# Varying a nanobody at the surface of HigB

The nanobody in this study covered a patch of helices, loops and a little strand on the bacterial endoribonuclease HigB. That surface mixed acidic side chains with lysines, leucines and aromatic rings.

Target sequence: MEVRLSDMELRFKSKGLKCLYDGEPGGVPSEMVGKLKKLLFALENAETLEQLRKFPGWKLHPLKGGSKDWWSLTVTGNWRLVFRYHEGTNTATGLDLIDYH

Starting nanobody (VHH): QVQLVESGGGLVQAGGSLRLSCAASGFTVSTRALAWFRRAPGKEREFVAAIFASGDTTYYTDSVKGRFTISRDHAKNTVSLQMNSLRPEDTAVYYCARVSLLSPPYEPSYTKYWGQGTRVTVSA

Predicted structure:
Amino acid sequence: MEVRLSDMELRFKSKGLKCLYDGEPGGVPSEMVGKLKKLLFALENAETLEQLRKFPGWKLHPLKGGSKDWWSLTVTGNWRLVFRYHEGTNTATGLDLIDYH
Amino acid sequence: QVQLVESGGGLVQAGGSLRLSCAASGFTVSTRALAWFRRAPGKEREFVAAIFASGDTTYYTDSVKGRFTISRDHAKNTVSLQMNSLRPEDTAVYYCARVSLLSPPYEPSYTKYWGQGTRVTVSA
């Protein structure tokens, strides 16, 4: 079903994030559970990706050197929530948790 | 636009059965958690049942366990509540809602999308 959604649909690369989205937090670092819930909650209720810019501490920005469709949000420390955004369907895909050091 | 439309309410005798349906548009029922709430006369909305976004894991308030069954139909994009062994205490307006397990679960104040409700009256 390929229709433009009113708020963002999330599709996951990380099994741990998918389990967290489904109410099972054990697949992500326990210290990140609270922040990841807030990030995913904001994403799943967003009508546009740009609405996330109202949270400056999350540092929404496109990933450098790659496709313009890939984006990053700060979780904590060097950890980032990354995903590809599809404006035509309002869908975030490939959601993954990445440690940058 | 996200919309939820309930149907199937009515008058039924105690011990009877009723099946409520919730038609969803603007999202797919397969990707979101959905729940039924009810509001009895003079009371606040209370949680009844939920079905998780993936799999068919279900959750019920204690007073309805064994009597009510939540299910979804991905082809019709609907969620249903089968209500068996009905009691007068089940009399309420029943609301379908899209809920999130990422926030305080099953709290009405954290739920953005509600249907208009369908009335269920269970006579003694």
């Amino acid at each position: 079903m390929e229709v433009r959604l009113s708020d963002m649909e999330l599709r996951f690369k990380s099994k741990g994030l998918k389990c967290l989205y489904d109410g099972e937090p054990g697949g992500v670092p326990s210290e990140m559970v609270g922040k990841l819930k807030k990030l995913l909650f904001a994403l799943e209720n967003a009508e546009t990706l740009e609405q996330l810019r109202k949270f400056p501490g999350w540092k929404l920005h496109p990933l450098k050197g790659g496709s313009k469709d890939w984006w990053s949000l700060t979780v904590t420390g060097n950890w980032r929530l990354v995903f590809r955004y599809h404006e035509g369907t309002n869908t975030a895909t490939g959601l993954d948790l990445i440690d940058y050091h | 636009q996200v919309q939820l439309v309930e149907s199937g309410g009515g008058l039924v005798q105690a011990g009877g059965s009723l099946r409520l349906s919730c038609a969803a548009s603007g999202f797919t029922v397969s990707t979101r958690a959905l729940a039924w709430f009810r509001r009895a006369p003079g009371k606040e909305r209370e949680f009844v049942a939920a079905i998780f976004a993936s799999g068919d894991t279900t959750y019920y308030t204690d007073s309805v366990k064994g009597r009510f069954t939540i299910s979804r139909d991905h082809a019709k994009n609907t969620v249903s509540l089968q209500m068996n062994s009905l009691r007068p205490e089940d009399t309420a307006v029943y609301y379908c809602a899209r809920v999130s397990l990422l926030s305080p679960p099953y709290e009405p104040s954290y739920t953005k999308y509600w249907g208009q409700g369908t009335r269920v009256t269970v006579s003694a």

Residues are numbered sequentially along each chain, not by an antibody scheme. All structures and binding effects came from computation, not from measurement.

At the start, the nanobody's first binding loop, CDR1, met HigB's Asp7, Met8, Glu9 and Glu44, and CDR2 reached the target's Asp22. CDR3 lay against a region that included the target's Tyr21, Leu40 and Phe41. Each design was made from, and compared with, the parent sequence, meaning the best one up to that point.

## Lysine in place of Leu101

Lysine at position 101 of CDR3 was predicted to be damaging and was not kept. The leucine had rested against HigB's Asp22 and Gly23. A positive charge might seem a natural partner for that aspartate, but the new complex could not be modelled reliably, so no such pairing could be established.

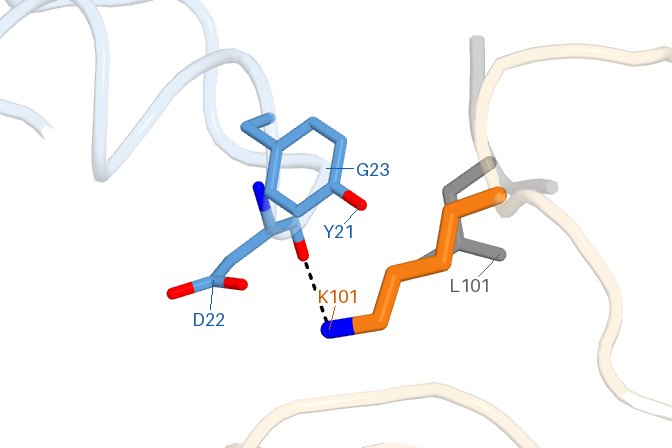
Lysine (orange, new) in place of Leu101 (gray, old), with target residues Tyr21, Asp22 and Gly23 in blue. These views use one predicted model apiece and draw its polar contacts as dashes; the text counts only contacts that most of the models share.

## Glutamate in place of Leu102

Putting glutamate at the next CDR3 position was predicted to be deleterious, and the leucine stayed. It had nestled among HigB's Tyr21, Lys37, Leu40 and Phe41. The design had no dependable binding geometry, plausibly because a carboxylate is costly to bury among rings and hydrocarbon chains.

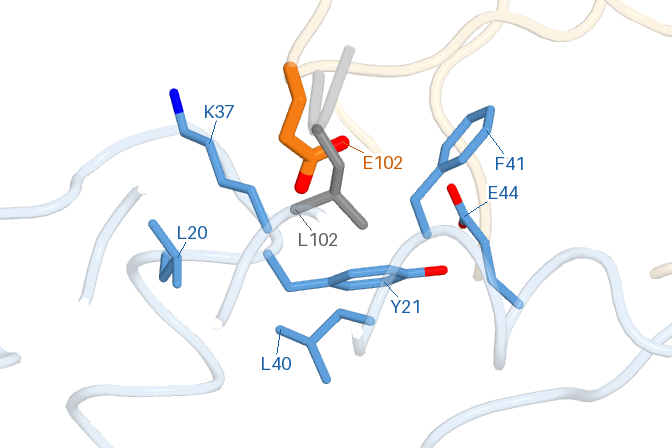
Glutamate in place of Leu102, overlaid on the parent's pose, with target Leu20, Tyr21, Lys37, Leu40, Phe41 and Glu44.

## Tyrosines in place of Arg32 and Phe52

Two tyrosines, at 32 in CDR1 and 52 in CDR2, were predicted to be damaging together, and neither was retained. Arg32 had formed salt bridges with HigB's Asp7 and Glu44 and hydrogen bonds to the target backbone at Met8 and Glu44, whereas Phe52 only grazed the target's Asp22. Losing the arginine seemed the likelier cause, but the new pose was uncertain and the two effects could not be separated.

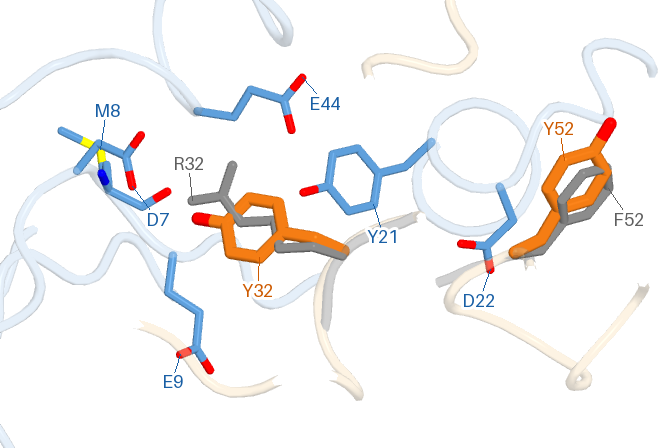
Tyrosines in place of Arg32 and Phe52, overlaid on the parent's pose, with target Asp7, Met8, Glu9, Tyr21, Asp22 and Glu44.

## Glycine in place of Ala33, alanine in place of Leu102

Glycine at 33 with alanine at 102 was predicted to be deleterious, leaving the parent sequence unchanged. Ala33 in CDR1 had no lasting contact with HigB, while Leu102 filled a largely nonpolar site. No trustworthy pose emerged. Alanine may have been too short for that site, and glycine may have loosened CDR1.

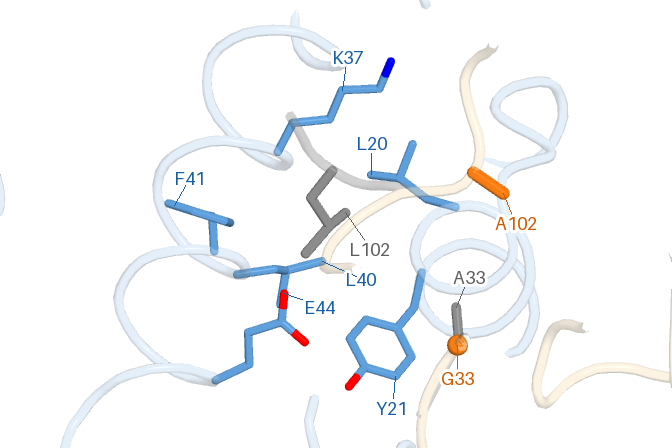
Alanine in place of Leu102 and glycine in place of Ala33, overlaid on the parent's pose, with target Leu20, Tyr21, Lys37, Leu40, Phe41 and Glu44.

## Asparagine in place of Thr28

Asparagine at position 28 of CDR1 was predicted to be beneficial and entered the parent sequence. Threonine had only brushed HigB's Glu9, but asparagine hydrogen-bonded to it, probably because its amide carries a donor farther from the backbone. Elsewhere, the nanobody's Tyr113 lost a hydrogen bond to the target's Asp7.

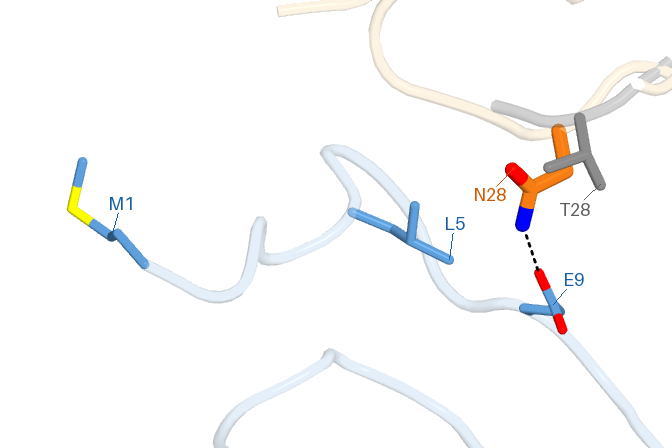
Asparagine in place of Thr28, with target Met1, Leu5 and Glu9.

## Aspartate in place of Glu107

The shorter acid, aspartate, at position 107 of CDR3 was predicted to be advantageous and was carried forward. Neither residue touched HigB consistently, although the nanobody's Leu102 gained contact with the target's Leu20. An effect on loop shape was possible, but direct contacts did not explain the result.

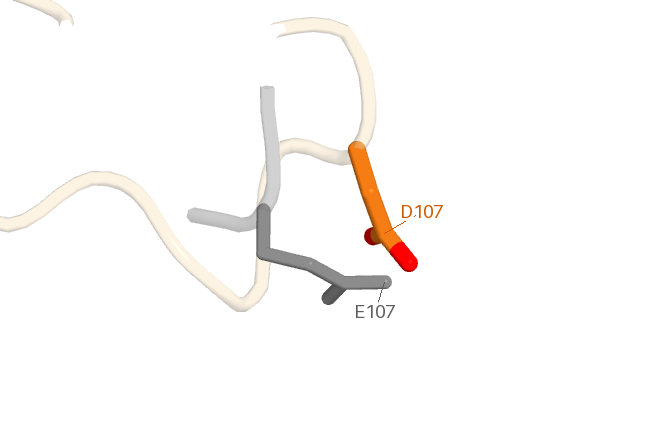
Aspartate in place of Glu107, with no target residue near enough to draw.

## Methionine in place of Ala53, threonine in place of Arg98

Combining methionine at 53 with threonine at 98 was predicted to be severely damaging, and both were dropped. Ala53 in CDR2 had sat against HigB's Tyr21, its backbone hydrogen-bonded to the target's Asp22. Arg98 in CDR3 had made a salt bridge with the target's Asp7. Crowding at the first site or lost charge at the second could have been responsible, but the complex was too uncertain to tell.

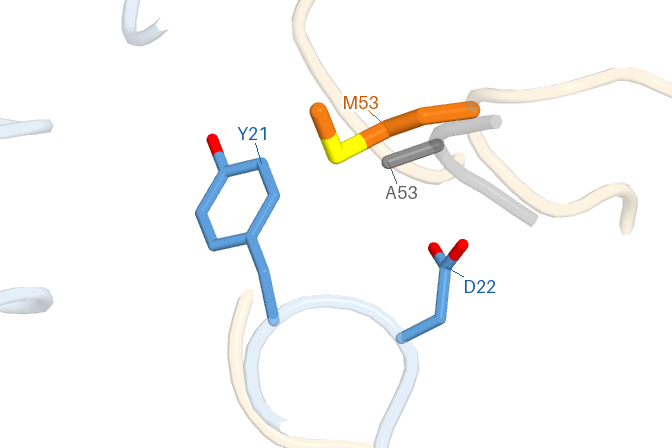
Methionine in place of Ala53, overlaid on the parent's pose, with target Tyr21 and Asp22.

## Valine in place of Ser103

Valine at position 103 of CDR3 was predicted to be beneficial, so it joined the parent sequence. Serine had scarcely reached HigB's Phe41, whereas valine packed against it, a sensible match of nonpolar side chain and aromatic ring. The nanobody's Leu101 also gained contact with the target's Gly23, while its Phe52 packing and Ala53 backbone hydrogen bond at the target's Asp22 were lost.

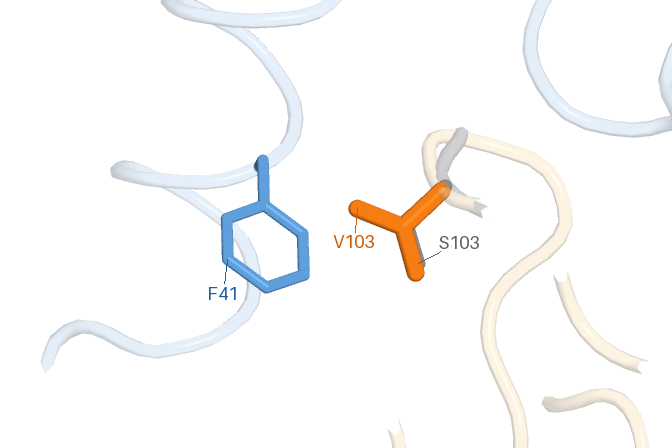
Valine in place of Ser103, with target Phe41.

## Lysine in place of Asn28, tyrosine in place of Arg32

In CDR1, lysine at 28 plus tyrosine at 32 was predicted to be strongly deleterious, and the parent sequence stood. The design removed both the amide that bonded to HigB's Glu9 and the arginine that bridged the target's Asp7 and Glu44. Without a reliable pose, it was unclear whether lysine could engage any of those acids.

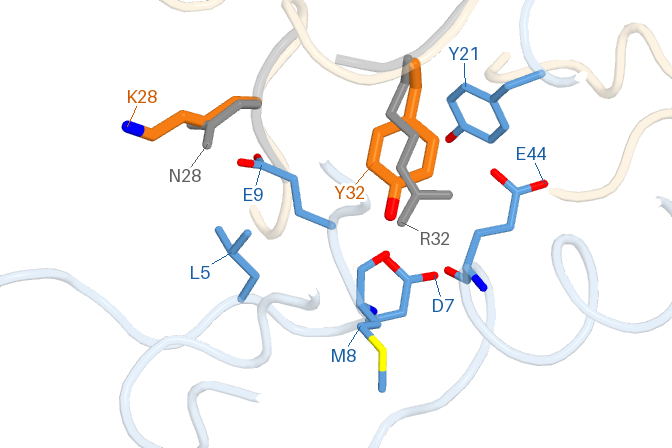
Tyrosine in place of Arg32 and lysine in place of Asn28, overlaid on the parent's pose, with target Leu5, Asp7, Met8, Glu9, Tyr21 and Glu44.

## Arginine in place of Gly26, leucine in place of Phe27

Arginine at 26 and leucine at 27, both in CDR1, were predicted to be highly damaging and were set aside. Arginine kept glycine's backbone hydrogen bond with HigB's Ser6 and added another to that residue. Phe27 had lightly touched the target's Leu5 and Asp7, and leucine skimmed only the former.

Elsewhere, the nanobody gained contacts with HigB's Lys18, Asp22 and Asn45. However, its Arg32 lost the salt bridge to the target's Asp7 and its packing against Glu44, and its Leu101 left the target's Gly23. The disturbance around Arg32 may have outweighed the additions.

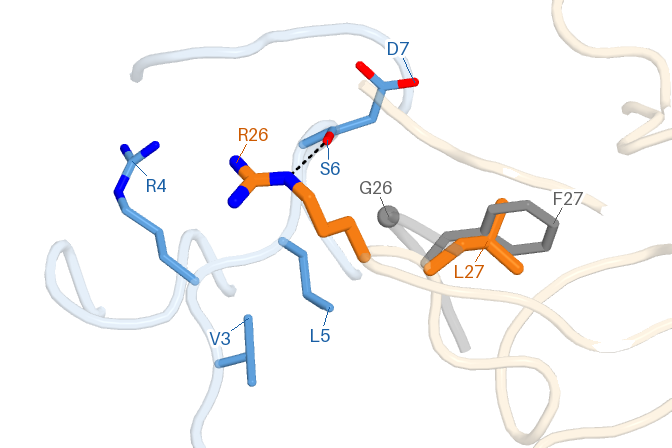
Arginine in place of Gly26 and leucine in place of Phe27, with target Val3, Arg4, Leu5, Ser6 and Asp7.

## Tryptophan in place of Arg32

On its own, tryptophan at 32 was predicted to be severely deleterious, so arginine remained. The design could not be placed on HigB with confidence. This substitution isolated position 32 and suggested that a bulky neutral ring could not replace a positive group spanning the target's Asp7 and Glu44, consistent with the tyrosine designs.

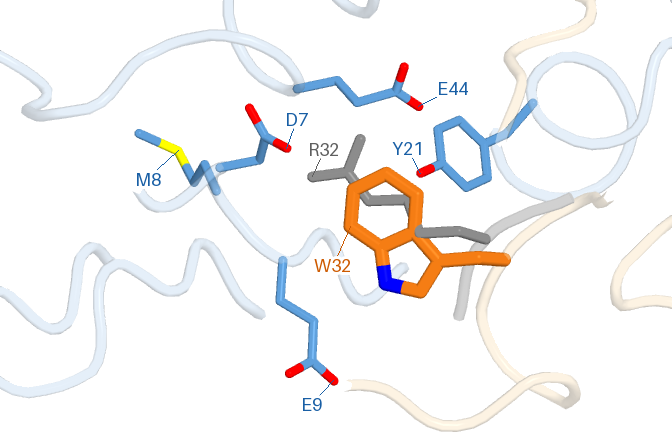
Tryptophan in place of Arg32, with target Asp7, Met8, Glu9, Tyr21 and Glu44.

## Methionine in place of Phe52, isoleucine in place of Val99

Methionine at 52 in CDR2 with isoleucine at 99 in CDR3 was predicted to be advantageous, and both passed into the parent sequence. Position 52 still only grazed HigB's Asp22, and position 99 had no persistent target contact before or after. The nanobody's Ala53 regained its backbone hydrogen bond to that aspartate, hinting at better loop seating, though neither substitution could be credited alone.

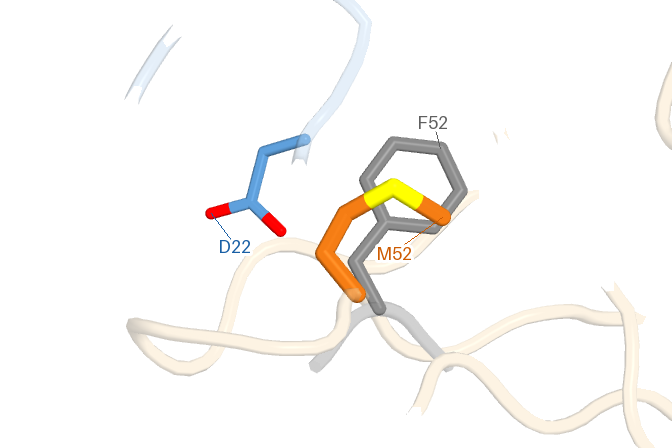
Methionine in place of Phe52, with target Asp22.

## Glutamate in place of Leu102 in the updated parent sequence

In this background, glutamate at 102 was predicted to be strongly damaging and was discarded. Leucine had still been lodged among HigB's Tyr21, Lys37, Leu40 and Phe41, and the charged replacement again gave no credible pose. Gains elsewhere had apparently not made this packing dispensable.

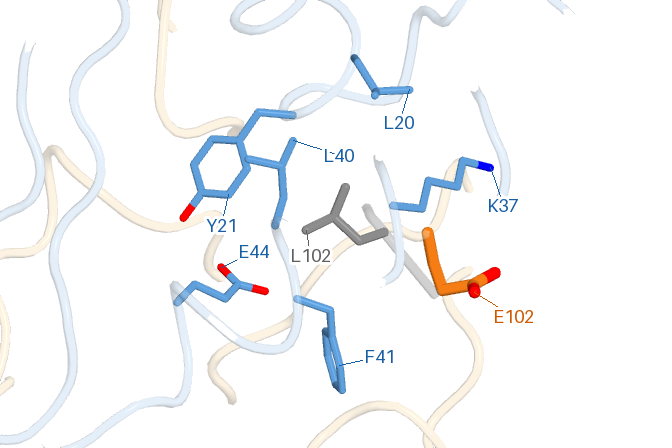
Glutamate in place of Leu102, overlaid on the parent's pose, with target Leu20, Tyr21, Lys37, Leu40, Phe41 and Glu44.

## Tyrosine in place of Gly26, phenylalanine in place of Ser100

A design with tyrosine at 26 and phenylalanine at 100 was predicted to be highly deleterious and went no further. Ser100 in CDR3 had touched HigB's Phe41 and hydrogen-bonded to its Glu44. Phenylalanine traded that bond for packing against the target's Tyr21, Lys37, Leu40, Phe41 and Glu44. Tyrosine lost glycine's backbone bond to HigB's Ser6, merely brushing it and the adjacent Leu5.

The nanobody shifted, rearranging contacts at its Met52 and Leu101 and losing hydrogen bonds from its Gln1 and Thr31 to the target's Ser6 and Glu9. Broader packing seemingly did not repay the lost polar contacts.

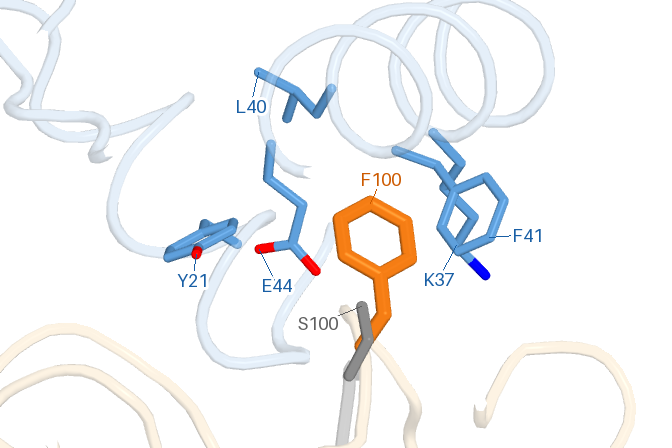
Phenylalanine in place of Ser100, with target Tyr21, Lys37, Leu40, Phe41 and Glu44.

## Aspartate in place of Gly26, valine in place of Ser100

At the same positions, aspartate and valine were predicted to be severely damaging, and neither was adopted. Valine lacked the hydroxyl that had bonded to HigB's Glu44, and aspartate may have disturbed the backbone pairing with the target's Ser6. Both explanations were tentative, since the binding geometry was unresolved.

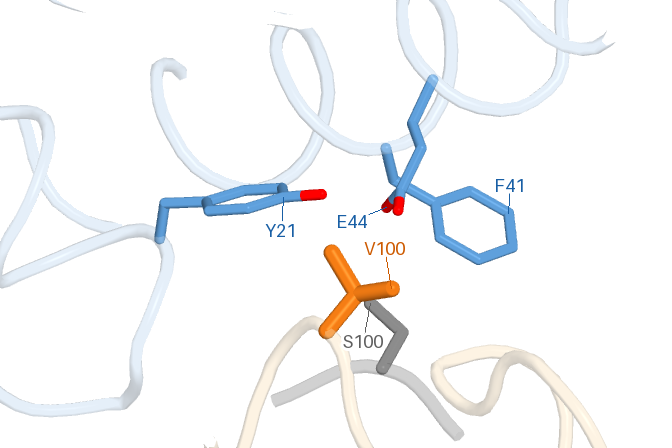
Valine in place of Ser100, with target Tyr21, Phe41 and Glu44.

## Threonine in place of Asn28, tyrosine in place of Arg32

Restoring threonine at 28 while placing tyrosine at 32 was predicted to be strongly deleterious, so the parent sequence held. No reliable complex was obtained. The design gave up the asparagine bonded to HigB's Glu9 along with the arginine's salt bridges, and either loss could have contributed.

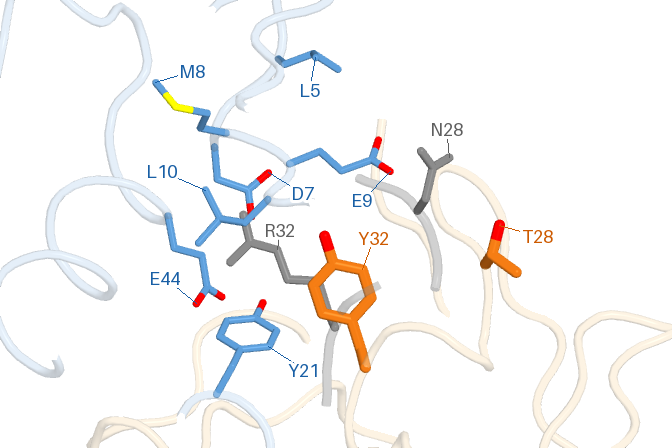
Tyrosine in place of Arg32 and threonine in place of Asn28, overlaid on the parent's pose, with target Leu5, Asp7, Met8, Glu9, Leu10, Tyr21 and Glu44.

## Leucine in place of Asn28

Leucine alone at 28 was predicted to be damaging, and asparagine was retained. Similar in size but nonpolar, leucine replaced the hydrogen bond to HigB's Glu9 with faint contacts to that residue and the target's Leu5. The nanobody's Thr31 and Ala53 also lost their bonds to the target's Glu9 and Asp22. This supported the idea that position 28 benefited from a donor of suitable reach.

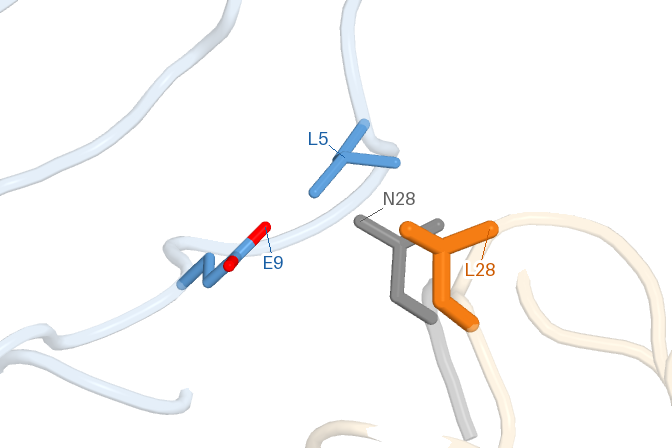
Leucine in place of Asn28, with target Leu5 and Glu9.

## Alanine in place of Gly55

Alanine at position 55 of CDR2 was predicted to be neutral and was not carried forward. Glycine had no stable target contact, whereas the alanine backbone hydrogen-bonded to HigB's Asp22, and the nanobody's Met52 settled against the same residue. These extra contacts brought no evident advantage.

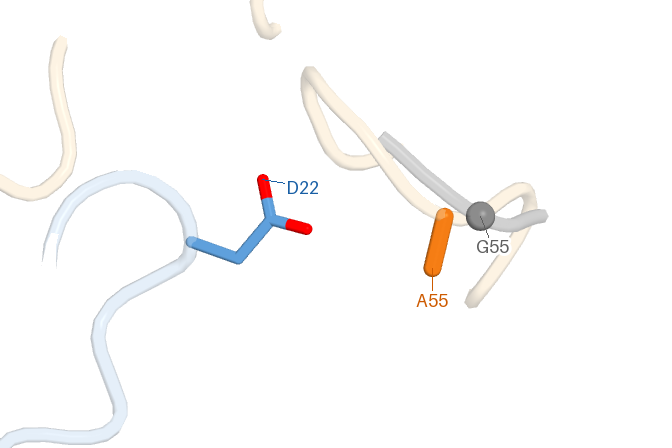
Alanine in place of Gly55, with target Asp22.

## Serine in place of Leu102

Serine at 102 was predicted to be highly damaging, and leucine kept its place. The packing against HigB's Tyr21, Lys37, Leu40 and Phe41 vanished, and the nanobody's Thr31 lost its bond to the target's Glu9. New contacts from its Met52 and Tyr59 to the target's Asp22 and Glu24 did not compensate. Because serine is uncharged, the result pointed to a need for nonpolar bulk, beyond simply avoiding charge.

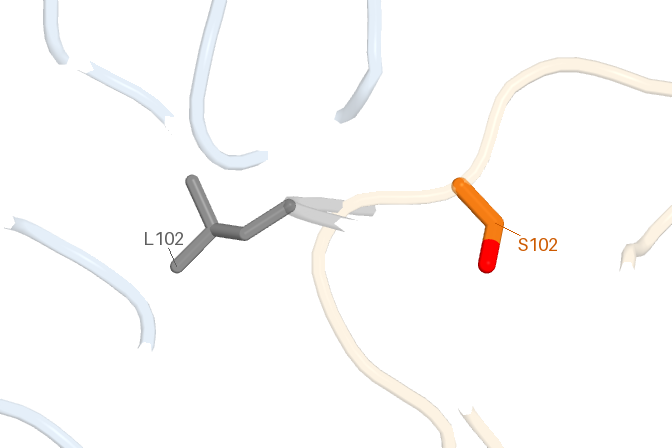
Serine in place of Leu102, with the parent nanobody overlaid on the new pose and no target residue near enough to draw.

## The resulting design and what the predictions favored

The best design carried asparagine in place of Thr28, methionine in place of Phe52, isoleucine in place of Val99, valine in place of Ser103 and aspartate in place of Glu107. Together, these were predicted to be highly advantageous over the start, and the interface was modelled with confidence.

Final nanobody: QVQLVESGGGLVQAGGSLRLSCAASGFNVSTRALAWFRRAPGKEREFVAAIMASGDTTYYTDSVKGRFTISRDHAKNTVSLQMNSLRPEDTAVYYCARISLLVPPYDPSYTKYWGQGTRVTVSA

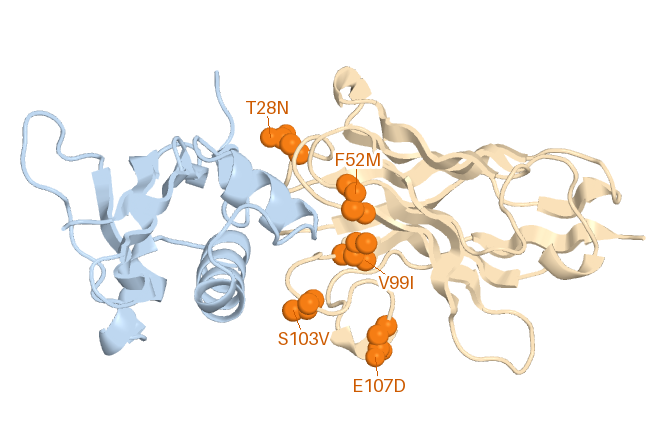
The whole final complex, with HigB pale blue, the nanobody pale orange and side chains that differ from the start as orange spheres.

The predictions favored a binder with a charged anchor and a nonpolar one. Arginine at 32 bridged HigB's Asp7 and Glu44, with the nanobody's Arg98, never varied alone, also pairing with that aspartate. Leucine at 102 filled the site formed by the target's Tyr21, Lys37, Leu40 and Phe41. Beside it, leucine at 101 and valine at 103 extended the packing.

Around these anchors, the preferred residues were small or polar. Asparagine at 28 and threonine at 31 bonded to HigB's Glu9, serine at 100 to its Glu44, and the backbone of glycine at 26 to its Ser6. Alanine at 53 and serine at 54 held the target's Asp22. The evidence for 26, 53 and 100 came only from paired substitutions, and 31 and 54 were never varied. The gains involving 52, 99 and 107 had no clear explanation in direct contacts.

The predictions argued against aromatic residues at 32, small or acidic ones at 102, lysine at 101 and leucine at 28. They also favored preserving the existing salt bridges and hydrogen bonds over adding contacts at their expense.